Engineer: The target is a ubiquitin-like domain-containing protein from a flowering plant: MRKRLMQAMYIRVKRNKTTYFIQCDPTETTLSIKQKLHSLVDQPPGNQQLILLATTEVVLDDSKTLADQKVENDAVVALTLRKGFVLL

The starting binder is a nanobody: EVQLVESGGGVVQPGRSLRLSCAASGFTISDYEMHWVRQAPGKGLEWIGEINRSGTTTYNPSLKSLVTISRDDSTNTLYLQMNSLRAEDTAIYYCARDDSYYDEDGDEVITGVYWGKGTLVTVSS

Computed backbone of the complex, before any changes:
Amino acid sequence: MRKRLMQAMYIRVKRNKTTYFIQCDPTETTLSIKQKLHSLVDQPPGNQQLILLATTEVVLDDSKTLADQKVENDAVVALTLRKGFVLL
Amino acid sequence: EVQLVESGGGVVQPGRSLRLSCAASGFTISDYEMHWVRQAPGKGLEWIGEINRSGTTTYNPSLKSLVTISRDDSTNTLYLQMNSLRAEDTAIYYCARDDSYYDEDGDEVITGVYWGKGTLVTVSS
């Protein structure tokens, strides 16, 4: 019988040559992901921007679920930070 | 054939230390970002930390004081040192290779992840 290595969805959040593996669920929101990242990068969700790296780059919306935005297991998401950045 | 084989798990008393090994074959370990991740029974994944290609380590801040990641390039082996173990550290511990890399122009080339089989650590009195 083949053992399962993992039973949960995860995404790979990449920032400054560091990769964070974030356990997640397709039904949780982008904001929920940013809240998990808060403790890892010491930046509140309001300073975070998540960009799905697929065939095109898609900025993830805080209020939408991962599933709604077609974020799949093992997806790569770029993290940018608003330190000193003027919100446009 | 690419393989990652974790070892060093087992039953250990609270307060003790344990070093896990991840023997890599089929590739040169220093060419990739290498990670440790754990999964406690009935829980989701918890990222422990990484060592990047240049040897720089980054840790989950909640675990930073308890863990150390190192790499021995001469034996192609990744290590996880864990100190002051508690029952909550009971988990299956996995090493992982993130296949993503930076090309000659500095652009990140995104590929998959290769997971090890895992090694069980049980912290019990």

Where do they meet?

Analyst: Mostly along the target's strands. Numbering each chain sequentially, the binder's CDR1 and CDR2 lie against target T18, T19 and F21, while CDR3 reaches the target's basic R12 and K14 and nonpolar L53 and V76. The binder's framework joins in, with W47 and W115 both against target F21. All structures and binding effects here are computed from modelled interfaces, not measured.

Engineer: Does E50A+D98S improve binding to the target?

Analyst: No, predicted binding is far worse, so the start remains the baseline. Binder E50, in CDR2, hydrogen-bonds to target T18 and the backbone of T19, and D98, in CDR3, forms salt bridges with target R12 and K14. Without the two carboxylates, the variant has no reliable placement, though the loss cannot be assigned to either alone.

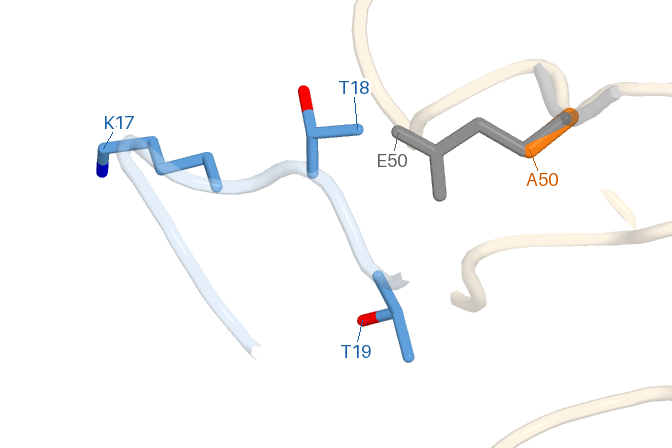
E50A overlaid on the baseline pose near target K17, T18 and T19, with the old side chain gray, the new one orange and target residues blue. Here and below, any dashes link polar atoms that lie close in one sampled model; a bond that most other predictions lack is treated as absent in the text.

Engineer: Verdict on I110V?

Analyst: Neutral in the predictions, and the baseline stays. This CDR3 isoleucine rests against target L53 and V76. Valine, one carbon smaller, reaches only V76, which suggests that touching L53 from here adds little.

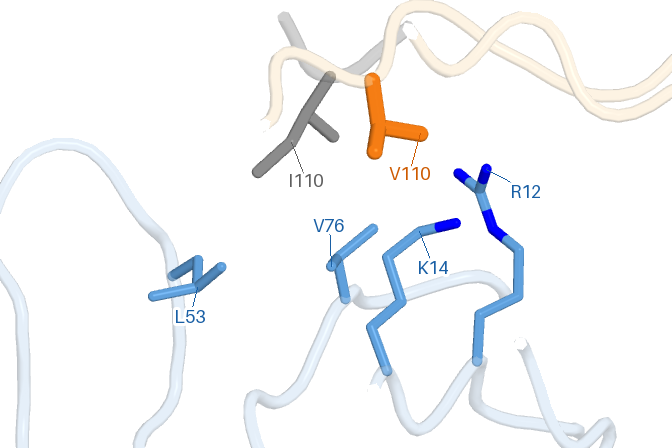
I110V beside target R12, K14, L53 and V76.

Engineer: Tell me if S100N compromises binding.

Analyst: Yes, predicted binding is severely compromised. The CDR3 serine hydrogen-bonds to target R12, while the asparagine variant finds no convincing bound arrangement. A larger amide may not fit where the hydroxyl does, but that is an inference.

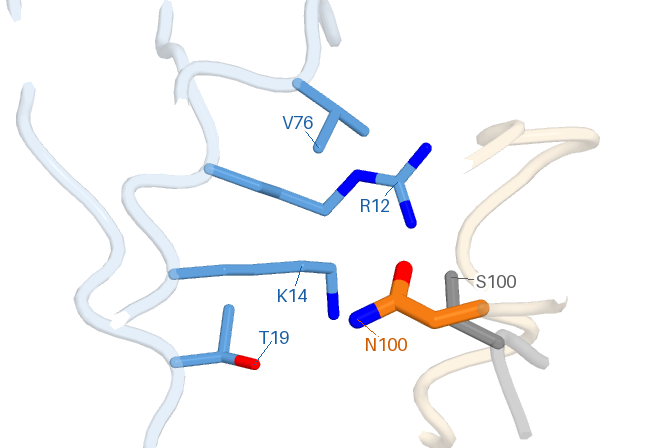
S100N overlaid on the baseline pose near target R12, K14, T19 and V76.

Engineer: Is the E108F variant predicted to bind less well than the baseline?

Analyst: No, better binding is predicted, and E108F enters the baseline. The CDR3 glutamate lies against target K14 and forms a salt bridge with it. Phenylalanine gives up the charge pair but still touches K14 and adds target L53. Covering nonpolar surface seems worth more here than the salt bridge.

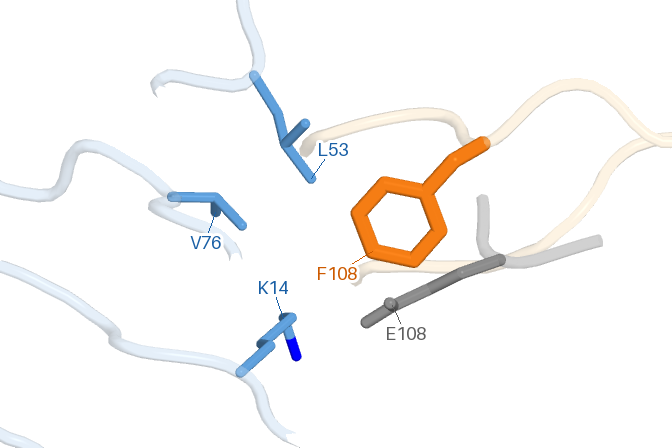
E108F beside target K14, L53 and V76.

Engineer: Does I110D improve binding?

Analyst: Yes, it is predicted to, and it is carried forward. Binder position 110 trades packing against target L53 and V76 for a salt bridge with R12. With binder F108 available to cover that nonpolar patch, the isoleucine may be dispensable. Nearby hydrogen bonds shift too: binder D98 gains one to target T19, binder S100 switches from target R12 to K14, and the backbone of binder T111 releases R12.

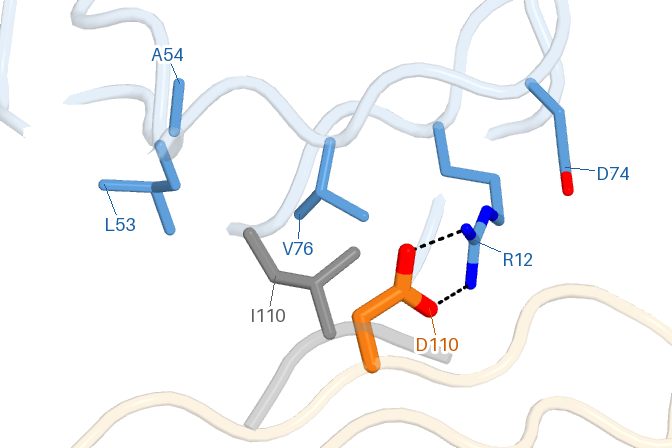
I110D among target R12, L53, D74 and V76.

Engineer: Verdict on D98G?

Analyst: Detrimental, by prediction, so D98 stays. Glycine removes the salt bridges to target R12 and K14 and the hydrogen bond to T19, and binder S100 loses its bond to K14. New contacts elsewhere, including binder Y102 with target E57, apparently cannot make up for an acid that engages both basic residues.

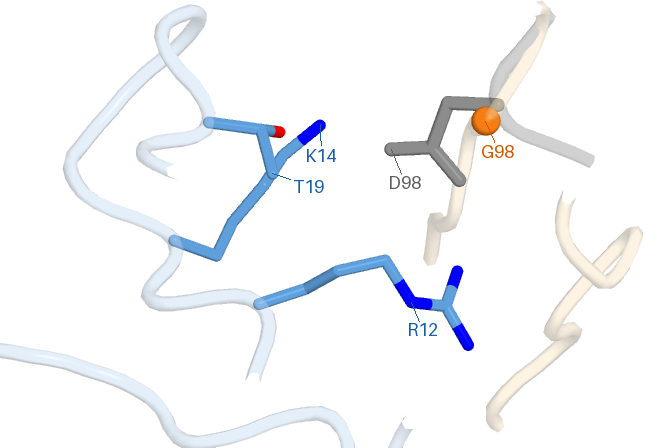
D98G beside target R12, K14 and T19.

Engineer: Tell me if G112W compromises binding.

Analyst: Yes, computed binding suffers badly. This CDR3 glycine only grazes target R12 and D74, and with tryptophan the binder cannot be placed with confidence. There may be too little room for the ring, or the loop may need glycine's backbone freedom.

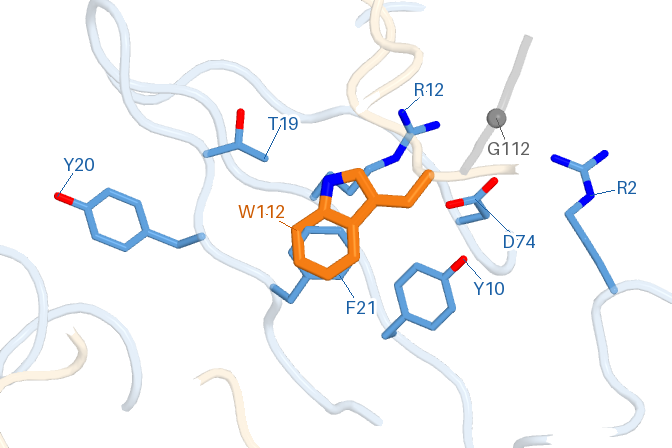
G112W overlaid on the baseline pose near target Y10, R12, F21 and D74.

Engineer: Is the H35Q variant expected to bind less well than the baseline?

Analyst: Yes, weaker binding is expected. The CDR1 histidine sits against target T19 and F21, whereas glutamine keeps only F21. The flat ring probably fills this space better than a flexible amide, even though the variant gains a hydrogen bond from the backbone of binder V113 to target R2.

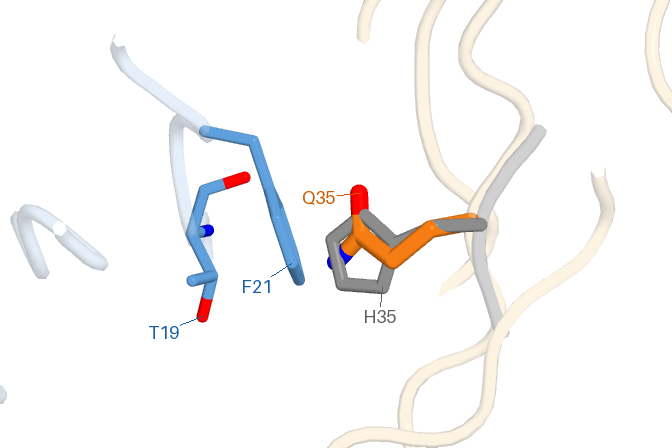
H35Q beside target T19 and F21.

Engineer: Does V113H improve binding?

Analyst: No, it makes predicted binding much worse. The CDR3 valine nestles against target R12 and F21, and the histidine variant yields no trustworthy pose. A larger, more polar ring plausibly suits this spot less well than a compact nonpolar group.

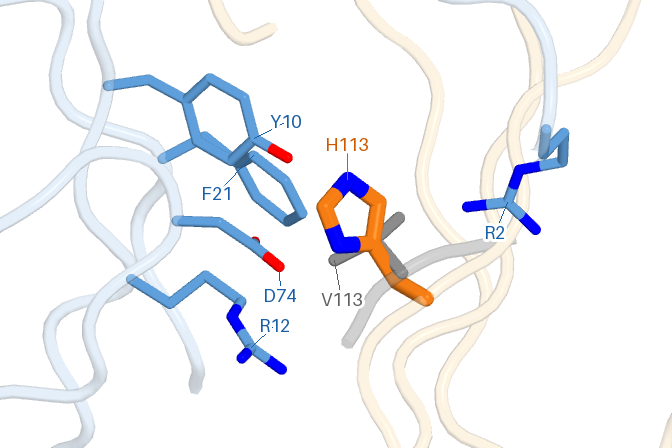
V113H among target Y10, R12, F21 and D74.

Engineer: Verdict on F108R?

Analyst: Strongly detrimental in the predictions, so F108 stays. In the current baseline, its ring covers target L53 and V76. With arginine, no dependable complex emerges. A likely reason is that it brings positive charge to a nonpolar patch close to the target's own K14.

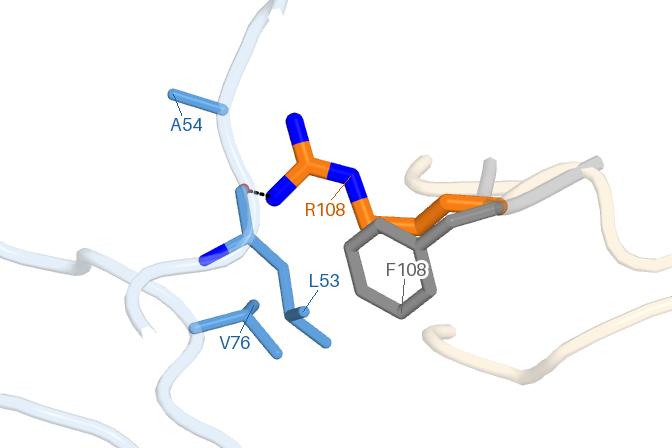
F108R beside target L53, A54 and V76.

Engineer: Tell me if N52E+V113N compromises binding.

Analyst: Yes, modelled binding is heavily compromised. In CDR2, N52 just brushes target K17, and glutamate makes fuller contact with it. Asparagine at binder position 113 keeps valine's contacts with target R12 and F21, while binder L45 loses target M6. Those changes hardly explain so large a drop. Burying a polar amide against F21 could be costly, in line with V113H, but this round does not separate the substitutions.

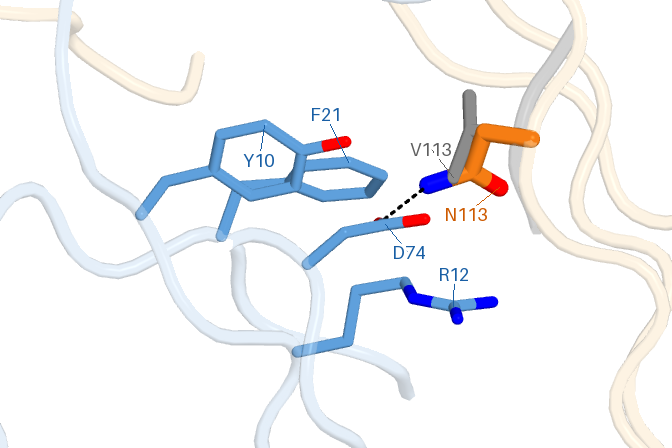
V113N among target Y10, R12, F21 and D74.

Engineer: Is weaker binding predicted for G112D?

Analyst: Yes, weaker binding is predicted. Where glycine lightly touches target R12 and D74, aspartate finds no lasting partner. Binder D98 loses its hydrogen bond to target T19, although binder N60 and T111 pick up contacts with target L40 and R12, respectively. Since tryptophan also fares poorly, this position may simply favor having no side chain.

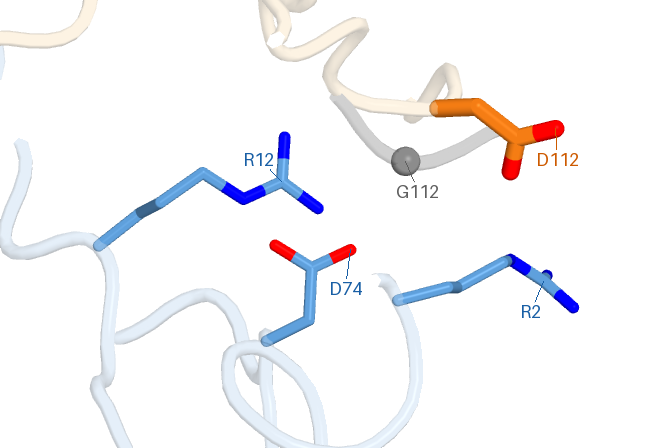
G112D beside target R2, R12 and D74.

Engineer: Does H35I+D110V improve binding?

Analyst: No, the prediction is far worse. Isoleucine at binder position 35 keeps target F21 but loses T19, as glutamine does. Valine at 110 exchanges the salt bridge to target R12 for packing against L53 and V76, and the hydrogen-bond shifts that accompany I110D are reversed. Both substitutions may contribute, in unknown shares.

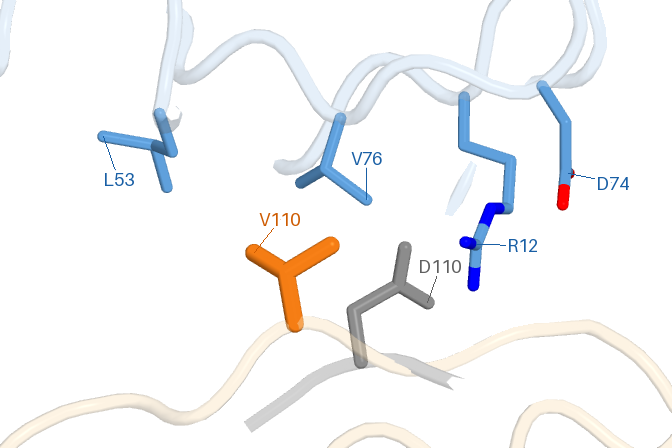
D110V among target R12, L53, D74 and V76.

Engineer: Verdict on D98L+F108E?

Analyst: Predicted to be very detrimental. Leucine at binder position 98 touches target R12 but loses both salt bridges and the hydrogen bond to T19. Glutamate at 108 pairs with target K14 again, giving up L53 and V76. Binder W47 also shifts from target L40 toward T18 and T19, and binder E50 loses its bond to the T19 backbone. Each substitution removes something that earlier rounds favor.

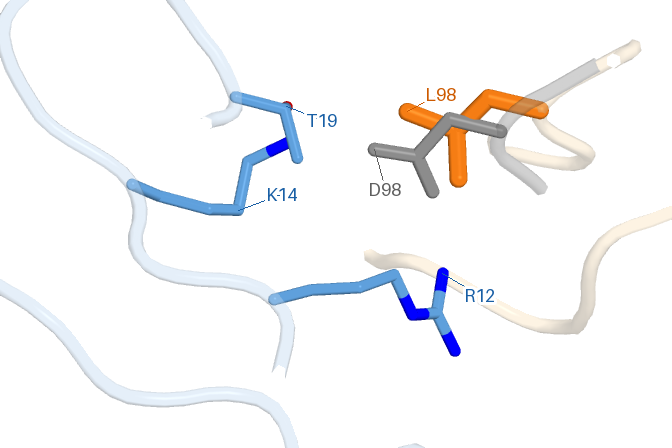
D98L beside target R12, K14 and T19.

Engineer: Tell me if S100K+V113D compromises binding.

Analyst: Yes, predicted binding falls sharply. Baseline S100 hydrogen-bonds to target K14, and V113 lies against target R12 and F21, but the variant's placement is too uncertain to read contacts from. Lysine would put positive charge near the target's basic pair, and aspartate would put a charge against its aromatic ring. Either could be responsible.

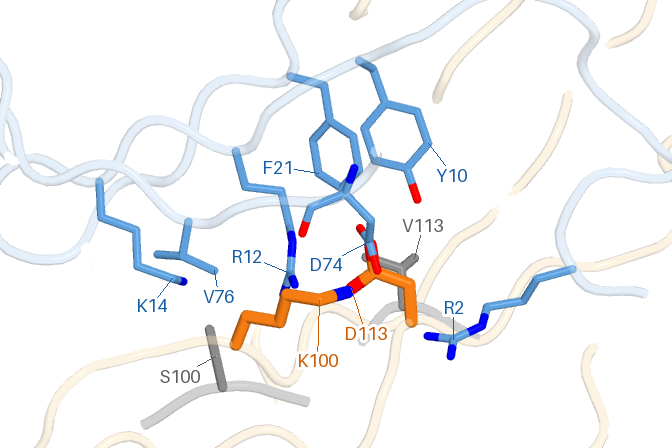
S100K+V113D overlaid on the baseline pose near target Y10, R12, K14 and F21.

Engineer: Is the T58N+D99W variant expected to bind less well than the baseline?

Analyst: No, better binding is expected, and both substitutions are carried forward. In CDR2, asparagine keeps threonine's packing against target T18 and adds a hydrogen bond to it. CDR3 position 99 makes no persistent target contact as either residue. Elsewhere, binder Y102 gains a hydrogen bond to target E57, while binder D98 and S100 lose theirs to target T19 and K14. The new bond to T18 may help, or tryptophan may reshape the loop, but neither is tested alone.

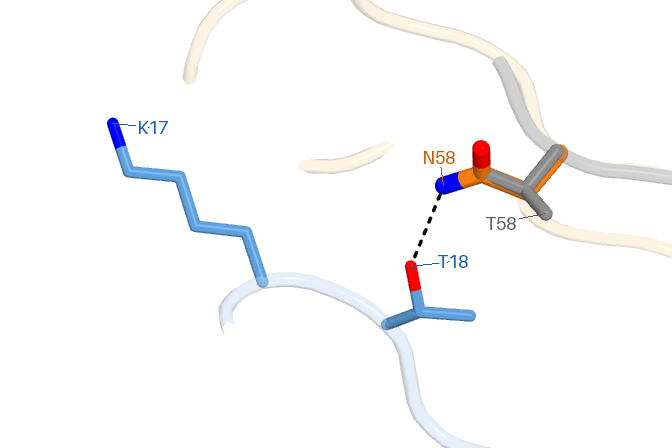
T58N beside target K17 and T18.

Engineer: Does D98I+T111L improve binding?

Analyst: No, computed binding is much worse. Isoleucine at binder position 98 touches target F21 instead of pairing with R12 and K14. Also in CDR3, T111 skims target R2, while leucine holds no regular contact. Binder N52 loses a hydrogen bond to the backbone of target K17 as well. Given D98G, the missing acid is a reasonable suspect, though T111L may add to the cost.

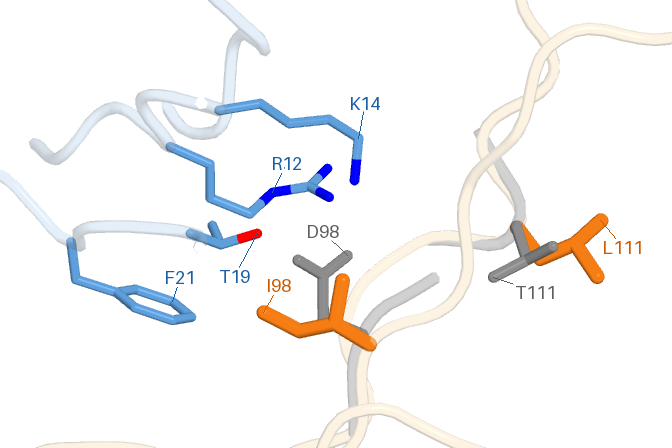
D98I+T111L with target R12, K14, T19 and F21.

Engineer: Verdict on D98E?

Analyst: Neutral by prediction, so the baseline keeps D98. Glutamate preserves the salt bridges to target R12 and K14 and adds packing against R12, while binder S100 regains its hydrogen bond to K14. The negative charge appears to matter more than the exact side-chain length.

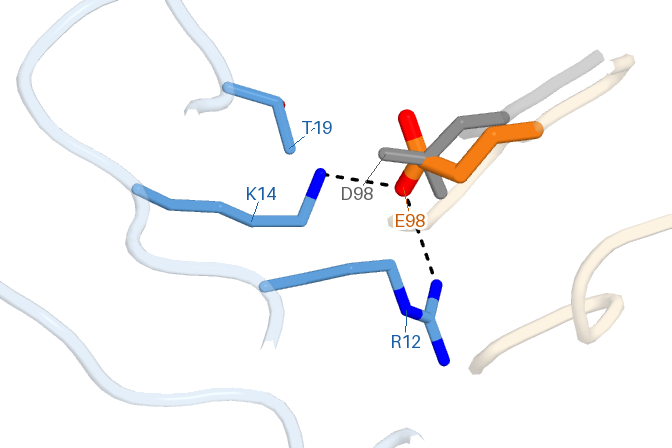
D98E beside target R12, K14 and T19.

Engineer: Which design ranks best overall?

Analyst: The one carrying T58N+D99W+E108F+I110D, which has a confidently modelled interface and is predicted to bind far better than the start: EVQLVESGGGVVQPGRSLRLSCAASGFTISDYEMHWVRQAPGKGLEWIGEINRSGTTNYNPSLKSLVTISRDDSTNTLYLQMNSLRAEDTAIYYCARDWSYYDEDGDFVDTGVYWGKGTLVTVSS

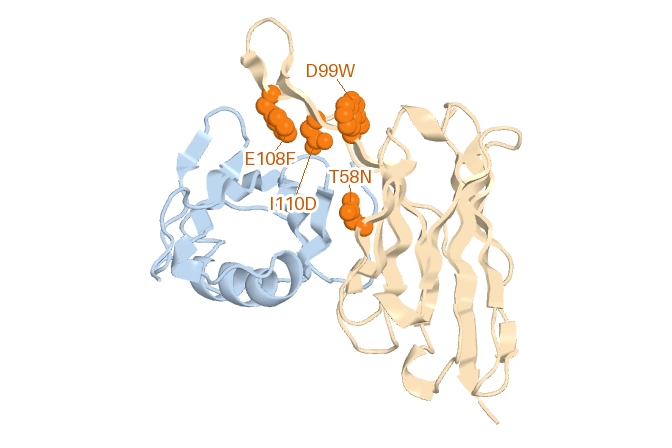
The whole final complex, with the target pale blue, the binder pale orange and the side chains that differ from the start as orange spheres.

Engineer: So what does this target want from a binder?

Analyst: The predictions favor acids facing its basic pair and a hydrophobic cover for the patch next door. In CDR3, that means aspartate or glutamate at 98 for target R12 and K14, phenylalanine at 108 for target L53 and V76, and, alongside that phenylalanine, aspartate at 110 for R12.

Around target F21, they favor histidine at binder position 35 and a compact, nonpolar valine at 113. Framework W47 and W115 also enclose that ring, though neither is varied. Along target K17 to T19, the modelled interface uses hydrogen bonds from binder E33, E50, N52 and N58, with N58 supported only as a pair with W99.

The predictions disfavor removing the acid at binder position 98, placing polar or charged groups at 113, putting arginine at 108, and enlarging S100 or G112. Charge helps only where it fits: even near this basic surface, an acid ranks below phenylalanine at 108 and below glycine at 112.